# Tuning a helical minibinder against a Bacillus DUF2487 protein

A tryptophan on a β-strand was the most distinctive residue of this site on a DUF2487 domain-containing protein from Bacillus. Around it lay a loop with two prolines and helices bearing charged and aromatic side chains.

Target sequence: MIWNGRDARLYQQEKSFIDSAVIPLLPIDFGNEMRRSASQGEYIQLFSSCLEKQFRGRIMLFPAIVYLSQEITDEKSSLLNRWSDLLHEEGFMHLFFITSDANWKSRESQLKGTLIWLPATPMEDMDDSFKYDFIENQVKQYVHKILEKWEKQ

The minibinder, 71 residues long, met this surface with two helices.

Starting binder sequence: NDDGPVDETGTPLQRMKARTAQAVRREKRATTRNLNALLAEAKPGSPAHKIAIEALQITEAITARLLELLS

Backbone model:
Amino acid sequence: MIWNGRDARLYQQEKSFIDSAVIPLLPIDFGNEMRRSASQGEYIQLFSSCLEKQFRGRIMLFPAIVYLSQEITDEKSSLLNRWSDLLHEEGFMHLFFITSDANWKSRESQLKGTLIWLPATPMEDMDDSFKYDFIENQVKQYVHKILEKWEKQ
Amino acid sequence: NDDGPVDETGTPLQRMKARTAQAVRREKRATTRNLNALLAEAKPGSPAHKIAIEALQITEAITARLLELLS
């Protein structure tokens, strides 16, 4: 399921089956880092979309949490953990944060949920067929991490 | 050299692969630089130190496979 009105209506009927949330984390930088942060965001959004398609019927893909890259702090970790608390209260048993930002990786132990970290791949020069094949292969390499979380329930 | 000029000769596919491979090498270098900075700040044996080493290993493995596909 994805974040739109049709799927949200369907979610209210299917809550017992949709127990996992995927939340992309999108960096914003300016100046010399603008292109790189935009490229990372594009990659993470596409990866998250392919991940939802792989596990359609159990996953809700949420809108991304957009952040300023220089503002990854303990306060930002606490903000993500408030998201986690509210999502658990709604009935999402498994939370997956998706990022390519090394600063989120370094804070992994502070987060309530599973951090899926992968280095971003610049895609602006790829044609569509190569891009989607590459992303599908990357998703397959992280499938085991998701399955492990589901098996422990 | 991952900052050098890209060969713009060849077929459209060859040119796409060449440009993408250069971009991949630049991204690997930037990611590796950030992870090495995190390693330098972390105590050896700490969770942060172990996490940064794991992330470097992931970066090396993914980049090597991608560059192989782009060759």

All structures and effects described here were predicted by computation, and none was tested at the bench. Each mutant was made from the running best and compared with it. Residues numbered above 100 are the target's, and lower numbers are the binder's unless marked otherwise.

## 1. L66Y

Once L66Y was made, the predicted interaction stayed about as it was in the starting design. Leu66, on helix 2, lay against Thr121 and Phe134. Tyrosine kept both, reached Gln138, and hydrogen-bonded to target Tyr43 and the Pro119 backbone. The added contacts brought no clear benefit, and leucine stayed.

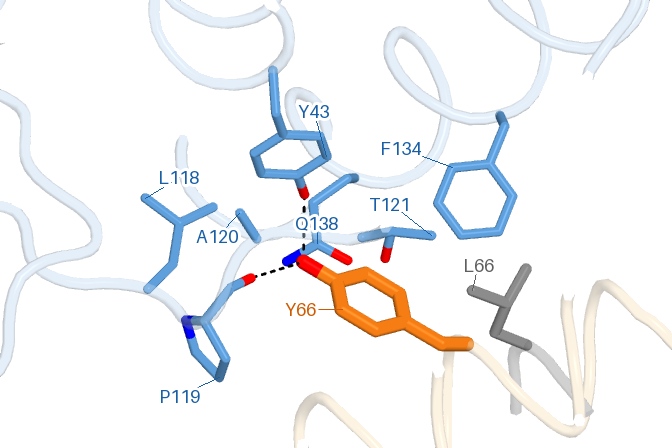
L66Y near target Tyr43, Pro119, Thr121, Phe134 and Gln138, with the old side chain gray, the new one orange and target residues blue. In every panel, a dashed line is a polar contact in that particular model; a bond that most other predictions lack is treated as absent in the text.

## 2. A23V+A55Y

Per the model, A23V+A55Y probably impaired recognition of the target. Ala23 on helix 1 had rested on Pro122, and Ala55 on helix 2 against Lys105 and Trp117. The mutant could not be placed reliably and was dropped. Crowding by tyrosine was plausible, but neither mutation was tested alone.

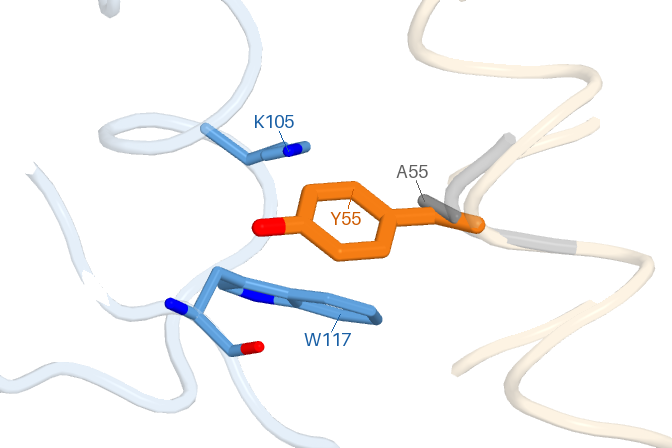
A55Y laid onto the earlier design's pose, beside target Lys105 and Trp117.

## 3. T20V

With T20V, predicted binding was likely to be comparable. Thr20 on helix 1 touched Met126, and the similarly sized valine touched Asp125 as well. Met16 lost contact with both, perhaps offsetting this, and threonine was retained.

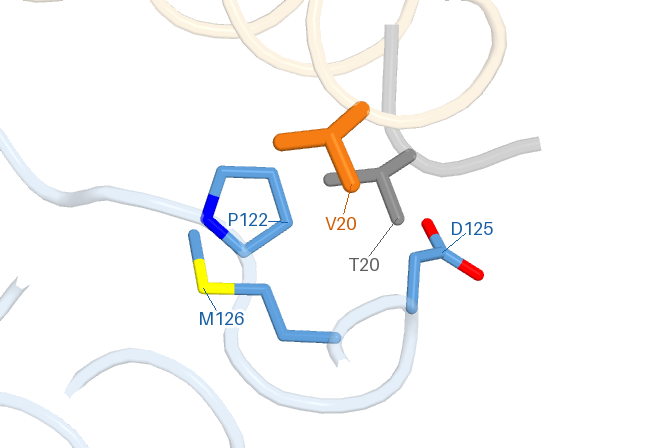
T20V with target Pro122, Asp125 and Met126.

## 4. N34E

The N34E mutant, set against the running best, was predicted to be a far stronger binder. Asn34 on helix 1 only grazed Ala102, whereas glutamate formed a salt bridge with target Arg36. Elsewhere, Arg65 gained contact with Gln141. The longer side chain probably brought a polar group within reach of a partner. N34E was carried forward.

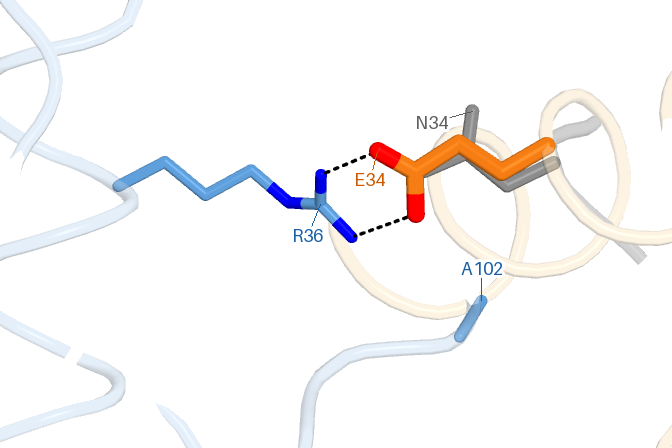
N34E with target Arg36 and Ala102.

## 5. A30L+E34Q

When the binder took on A30L+E34Q, the computed result was essentially no change in binding. Leu30 on helix 1 leaned on target Arg36, as alanine had. Gln34 exchanged the salt bridge for contact with Ala102 and a hydrogen bond to Asn103. Either these contacts or the larger leucine may have compensated. Neither mutation was kept.

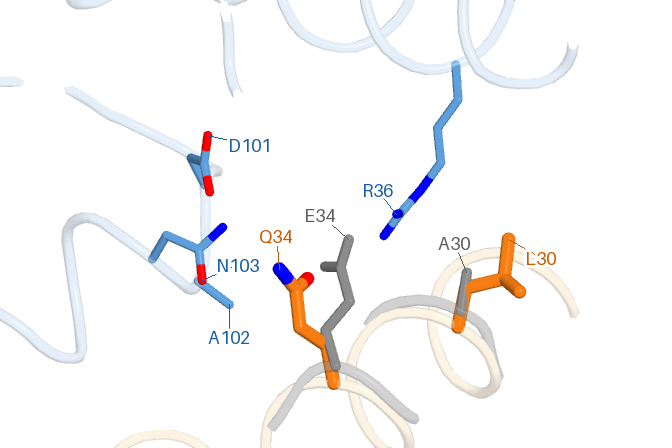
A30L+E34Q with target Arg36, Ala102 and Asn103.

## 6. I51S

I51S was a large predicted gain for binding. Ile51 on helix 2 lay against Lys105. Serine kept that contact and hydrogen-bonded to Glu108, while Pro47 met Ser109. A smaller residue probably let this end of the helix settle against the polar target surface. This mutant became the running best.

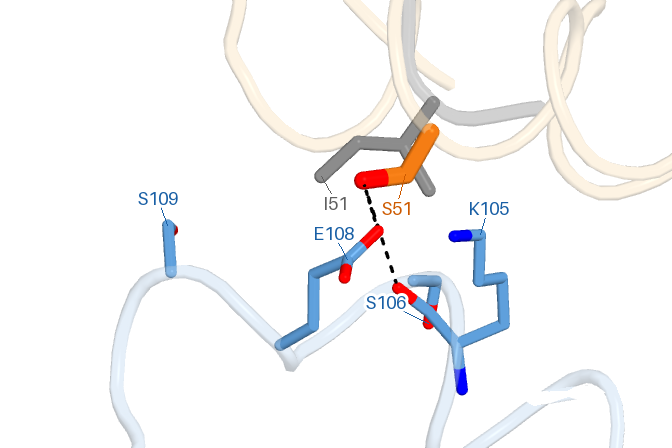
I51S with target Lys105, Glu108 and Ser109.

## 7. E27K

Once E27K was made, the modelled interaction was severely undermined. Glu27 on helix 1 had touched Pro122, formed a salt bridge with target Arg36 and hydrogen-bonded to target Gln40. Lysine instead put a positive charge beside that arginine, which also lost its links to binder Thr31 and Glu34. Repulsion apparently disrupted the whole polar network, and Glu27 stayed.

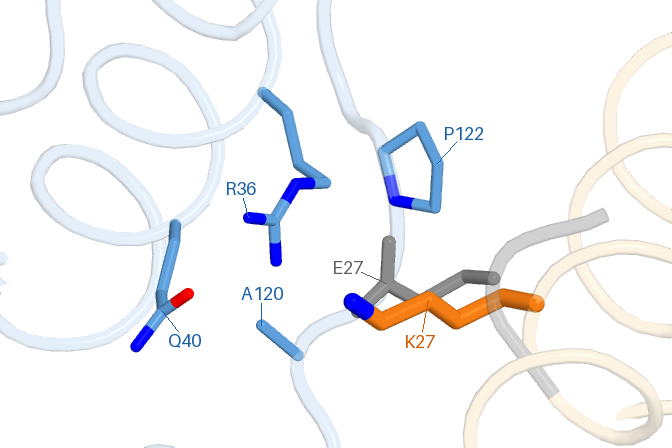
E27K with target Arg36, Gln40 and Pro122.

## 8. E34Y

Per the model, E34Y probably impaired recognition of the target. Tyrosine lay against Ala102 and hydrogen-bonded to Asn103, but the salt bridge to target Arg36 disappeared and Leu38 left Ser106. Glutamine had made similar contacts without penalty alongside A30L, so the ring's bulk may have contributed. Glu34 was retained.

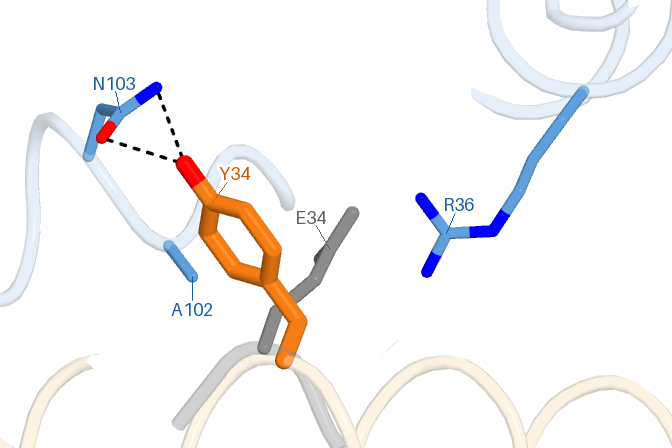
E34Y with target Arg36, Ala102 and Asn103.

## 9. L66Y with Glu34 and Ser51 in place

With L66Y made in this background, predicted binding was likely to be poorer. Tyrosine kept leucine's contacts with Thr121 and Phe134 and added Met126, but formed neither of its earlier hydrogen bonds. Met16 came off Met126 and Leu70 off Phe130, suggesting that here the ring displaced its neighbours. The mutation was set aside.

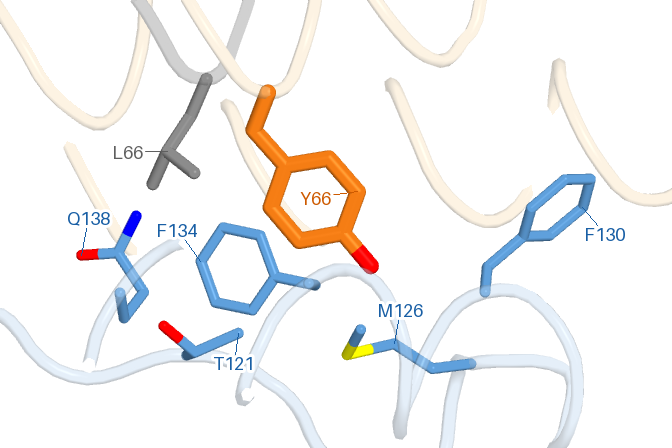
L66Y with target Thr121, Met126, Phe130 and Phe134.

## 10. E54P

Set against the running best, the E54P mutant was a weaker predicted binder. Glu54 on helix 2 had formed a salt bridge with Lys105, while proline made no lasting contact. Ile58 also lost Trp117, and Pro47 lost Ser109. Lacking a backbone amide hydrogen, proline may have distorted the helix besides removing the charge. It was not kept.

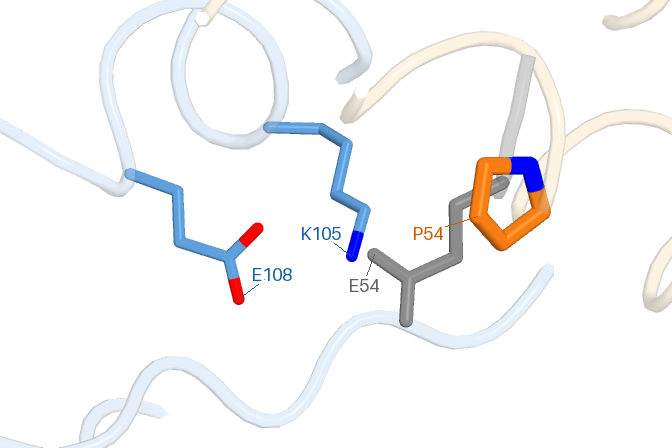
E54P with target Lys105 and Glu108.

## 11. E54D

When the binder took on E54D, the expected result was little change in binding. Like glutamate, aspartate paired with Lys105 while sitting near the negative Glu108. An acid of either length seemed sufficient, and Glu54 remained.

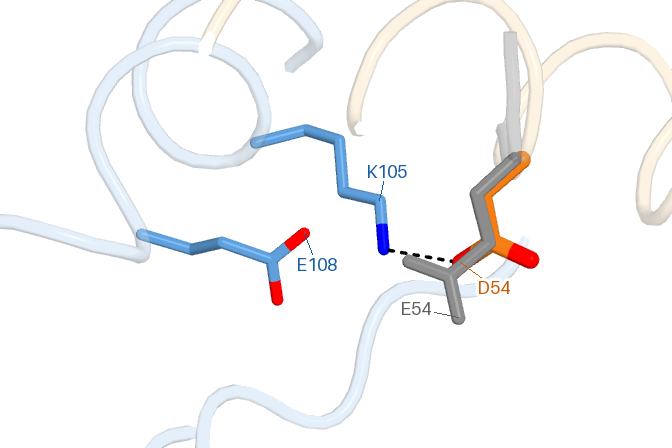
E54D with target Lys105 and Glu108.

## 12. A55F

A55F was a heavy loss for predicted binding. Phenylalanine touched Lys105 and Trp117 just as alanine had, but Leu35 parted from Trp117, Leu38 from Ser106 and Pro47 from Ser109. The ring probably wedged apart two closely fitted surfaces. Ala55 stayed.

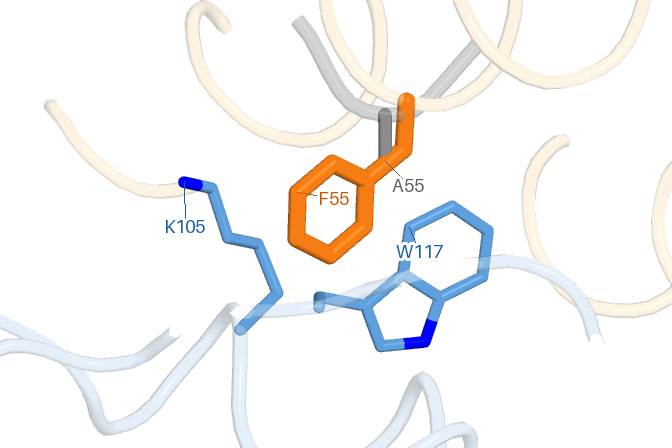
A55F with target Lys105 and Trp117.

## 13. K17Y+S51R

Once K17Y+S51R was made, the computed interaction was undermined. On helix 1, Tyr17 rested on Phe130, which lysine had scarcely reached. Arg51 replaced serine's hydrogen bond to Glu108 with a salt bridge. However, Met16 lost Phe130, Leu35 lost Trp117 and Leu38 lost Ser106. Renewed bulk at position 51 was a possible cause, though the mutations were not separated. Both were dropped.

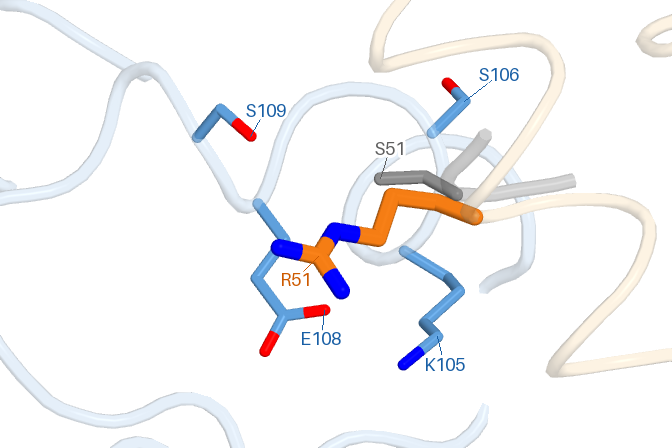
S51R with target Lys105, Ser106 and Glu108.

## 14. V24L+A30R

Per the model, V24L+A30R probably left recognition of the target intact. On helix 1, Leu24 settled on Thr121, which valine had only brushed, while Leu66 lost that contact. Arg30 formed a salt bridge with target Glu33 but lay against the like-charged target Arg36. Gains and costs may have cancelled, and the running best stood.

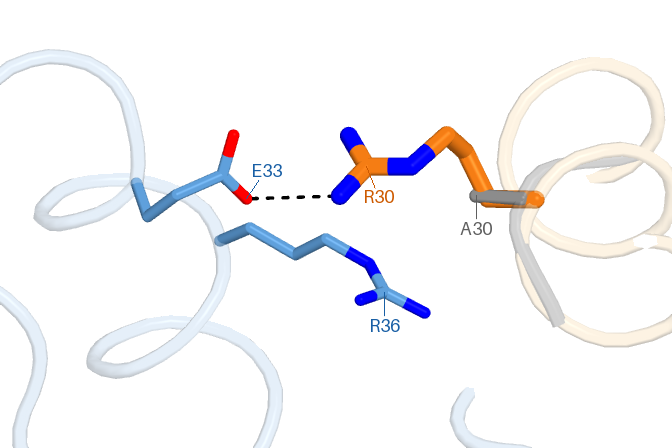
A30R with target Glu33 and Arg36.

## 15. S51A+T59V

With S51A+T59V, modelled binding was likely to be comparable. Ala51 kept Lys105 but gave up the hydrogen bond to Glu108. On helix 2, Val59 fitted against Trp117 and Pro119, which threonine had hardly met. Small size may have mattered more than the hydroxyl at position 51, or valine may have made up the difference. Neither was adopted.

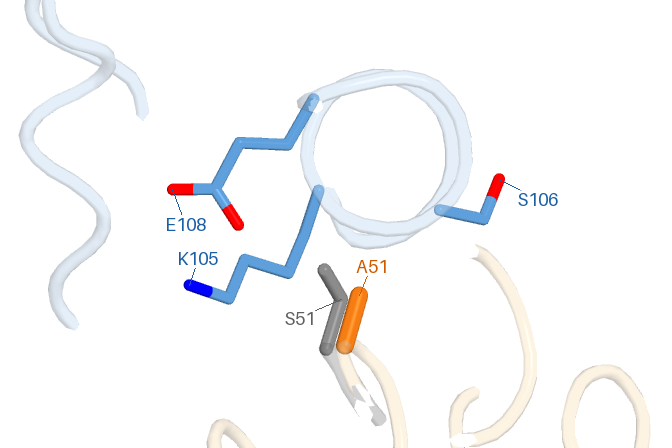
S51A with target Lys105, Ser106 and Glu108.

## 16. I62A+L66I

The I62A+L66I mutant, set against the running best, was predicted to be a stronger binder. On helix 2, the smaller Ala62 preserved isoleucine's contact with Pro119. Ile66 stayed on Phe134 and traded Thr121 for Gln138. The reshaped nonpolar face may have fitted more comfortably, although neither mutation could be credited alone. Both were carried forward.

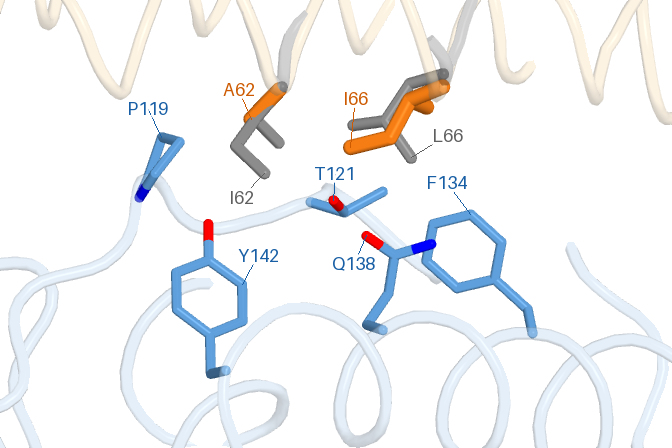
I62A+L66I with target Pro119, Thr121, Phe134 and Gln138.

## 17. R19Q+A55L

When the binder took on R19Q+A55L, the predicted result was a large loss of binding. Gln19 on helix 1 still touched Asp125 but lacked arginine's salt bridge. Leu55 added Ala102 to alanine's contacts, while Leu35 and Leu38 both lost Ala102 and Leu35 also left Trp117. This resembled the apparent crowding by Phe55, though the missing salt bridge may have shared the blame. The pair was discarded.

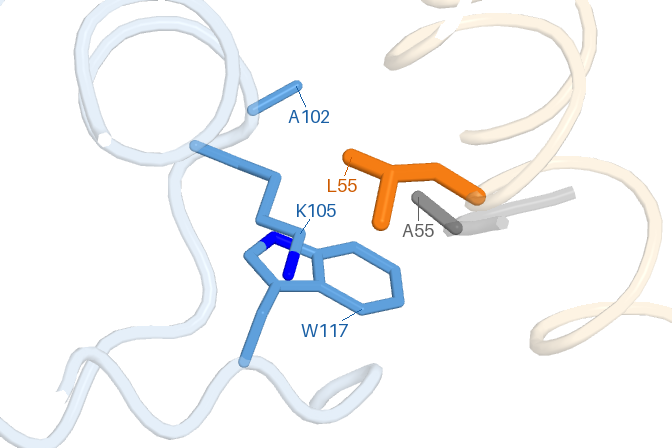
A55L with target Ala102, Lys105 and Trp117.

## The final design

The best design overall was mutant 16, carrying N34E+I51S+I62A+L66I, and it was predicted to bind far better than the start.

Final binder sequence: NDDGPVDETGTPLQRMKARTAQAVRREKRATTRELNALLAEAKPGSPAHKSAIEALQITEAATARILELLS

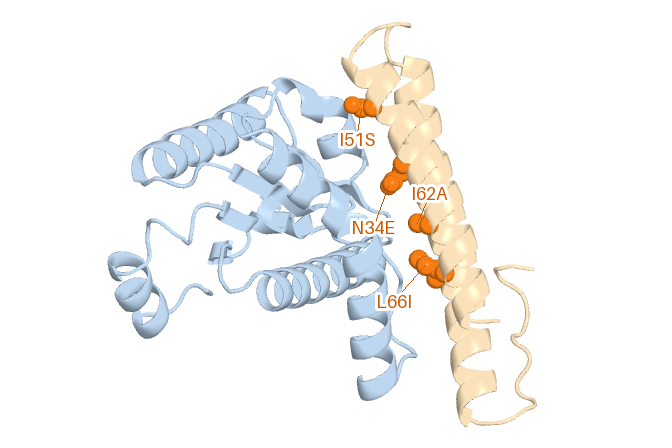
The whole final complex, with the target pale blue, the binder pale orange and side chains that differ from the start as orange spheres.

## What this target wants from a binder

The predictions favored acidic side chains facing the target's basic residues. Glu27 and Glu34 paired with target Arg36, although glutamine served at position 34 alongside Leu30. Either glutamate or aspartate at position 54 suited Lys105.

They also favored small residues where helix 2 approached the target: alanine at 55 and serine at 51, or alanine there together with Val59. Nonpolar contacts ran along the interface, with Leu35 and Ile58 on Trp117, Leu38 on Ala102, and the jointly favored Ala62 and Ile66 on Pro119 and Phe134, respectively.

The changes to avoid were lysine at 27, proline at 54, tyrosine at 34 and bulk at 55, while tyrosine at 66 was neutral at best. Larger side chains often gained contacts at their neighbours' expense, and the predictions favored preserving the close fit around Lys105 and Trp117.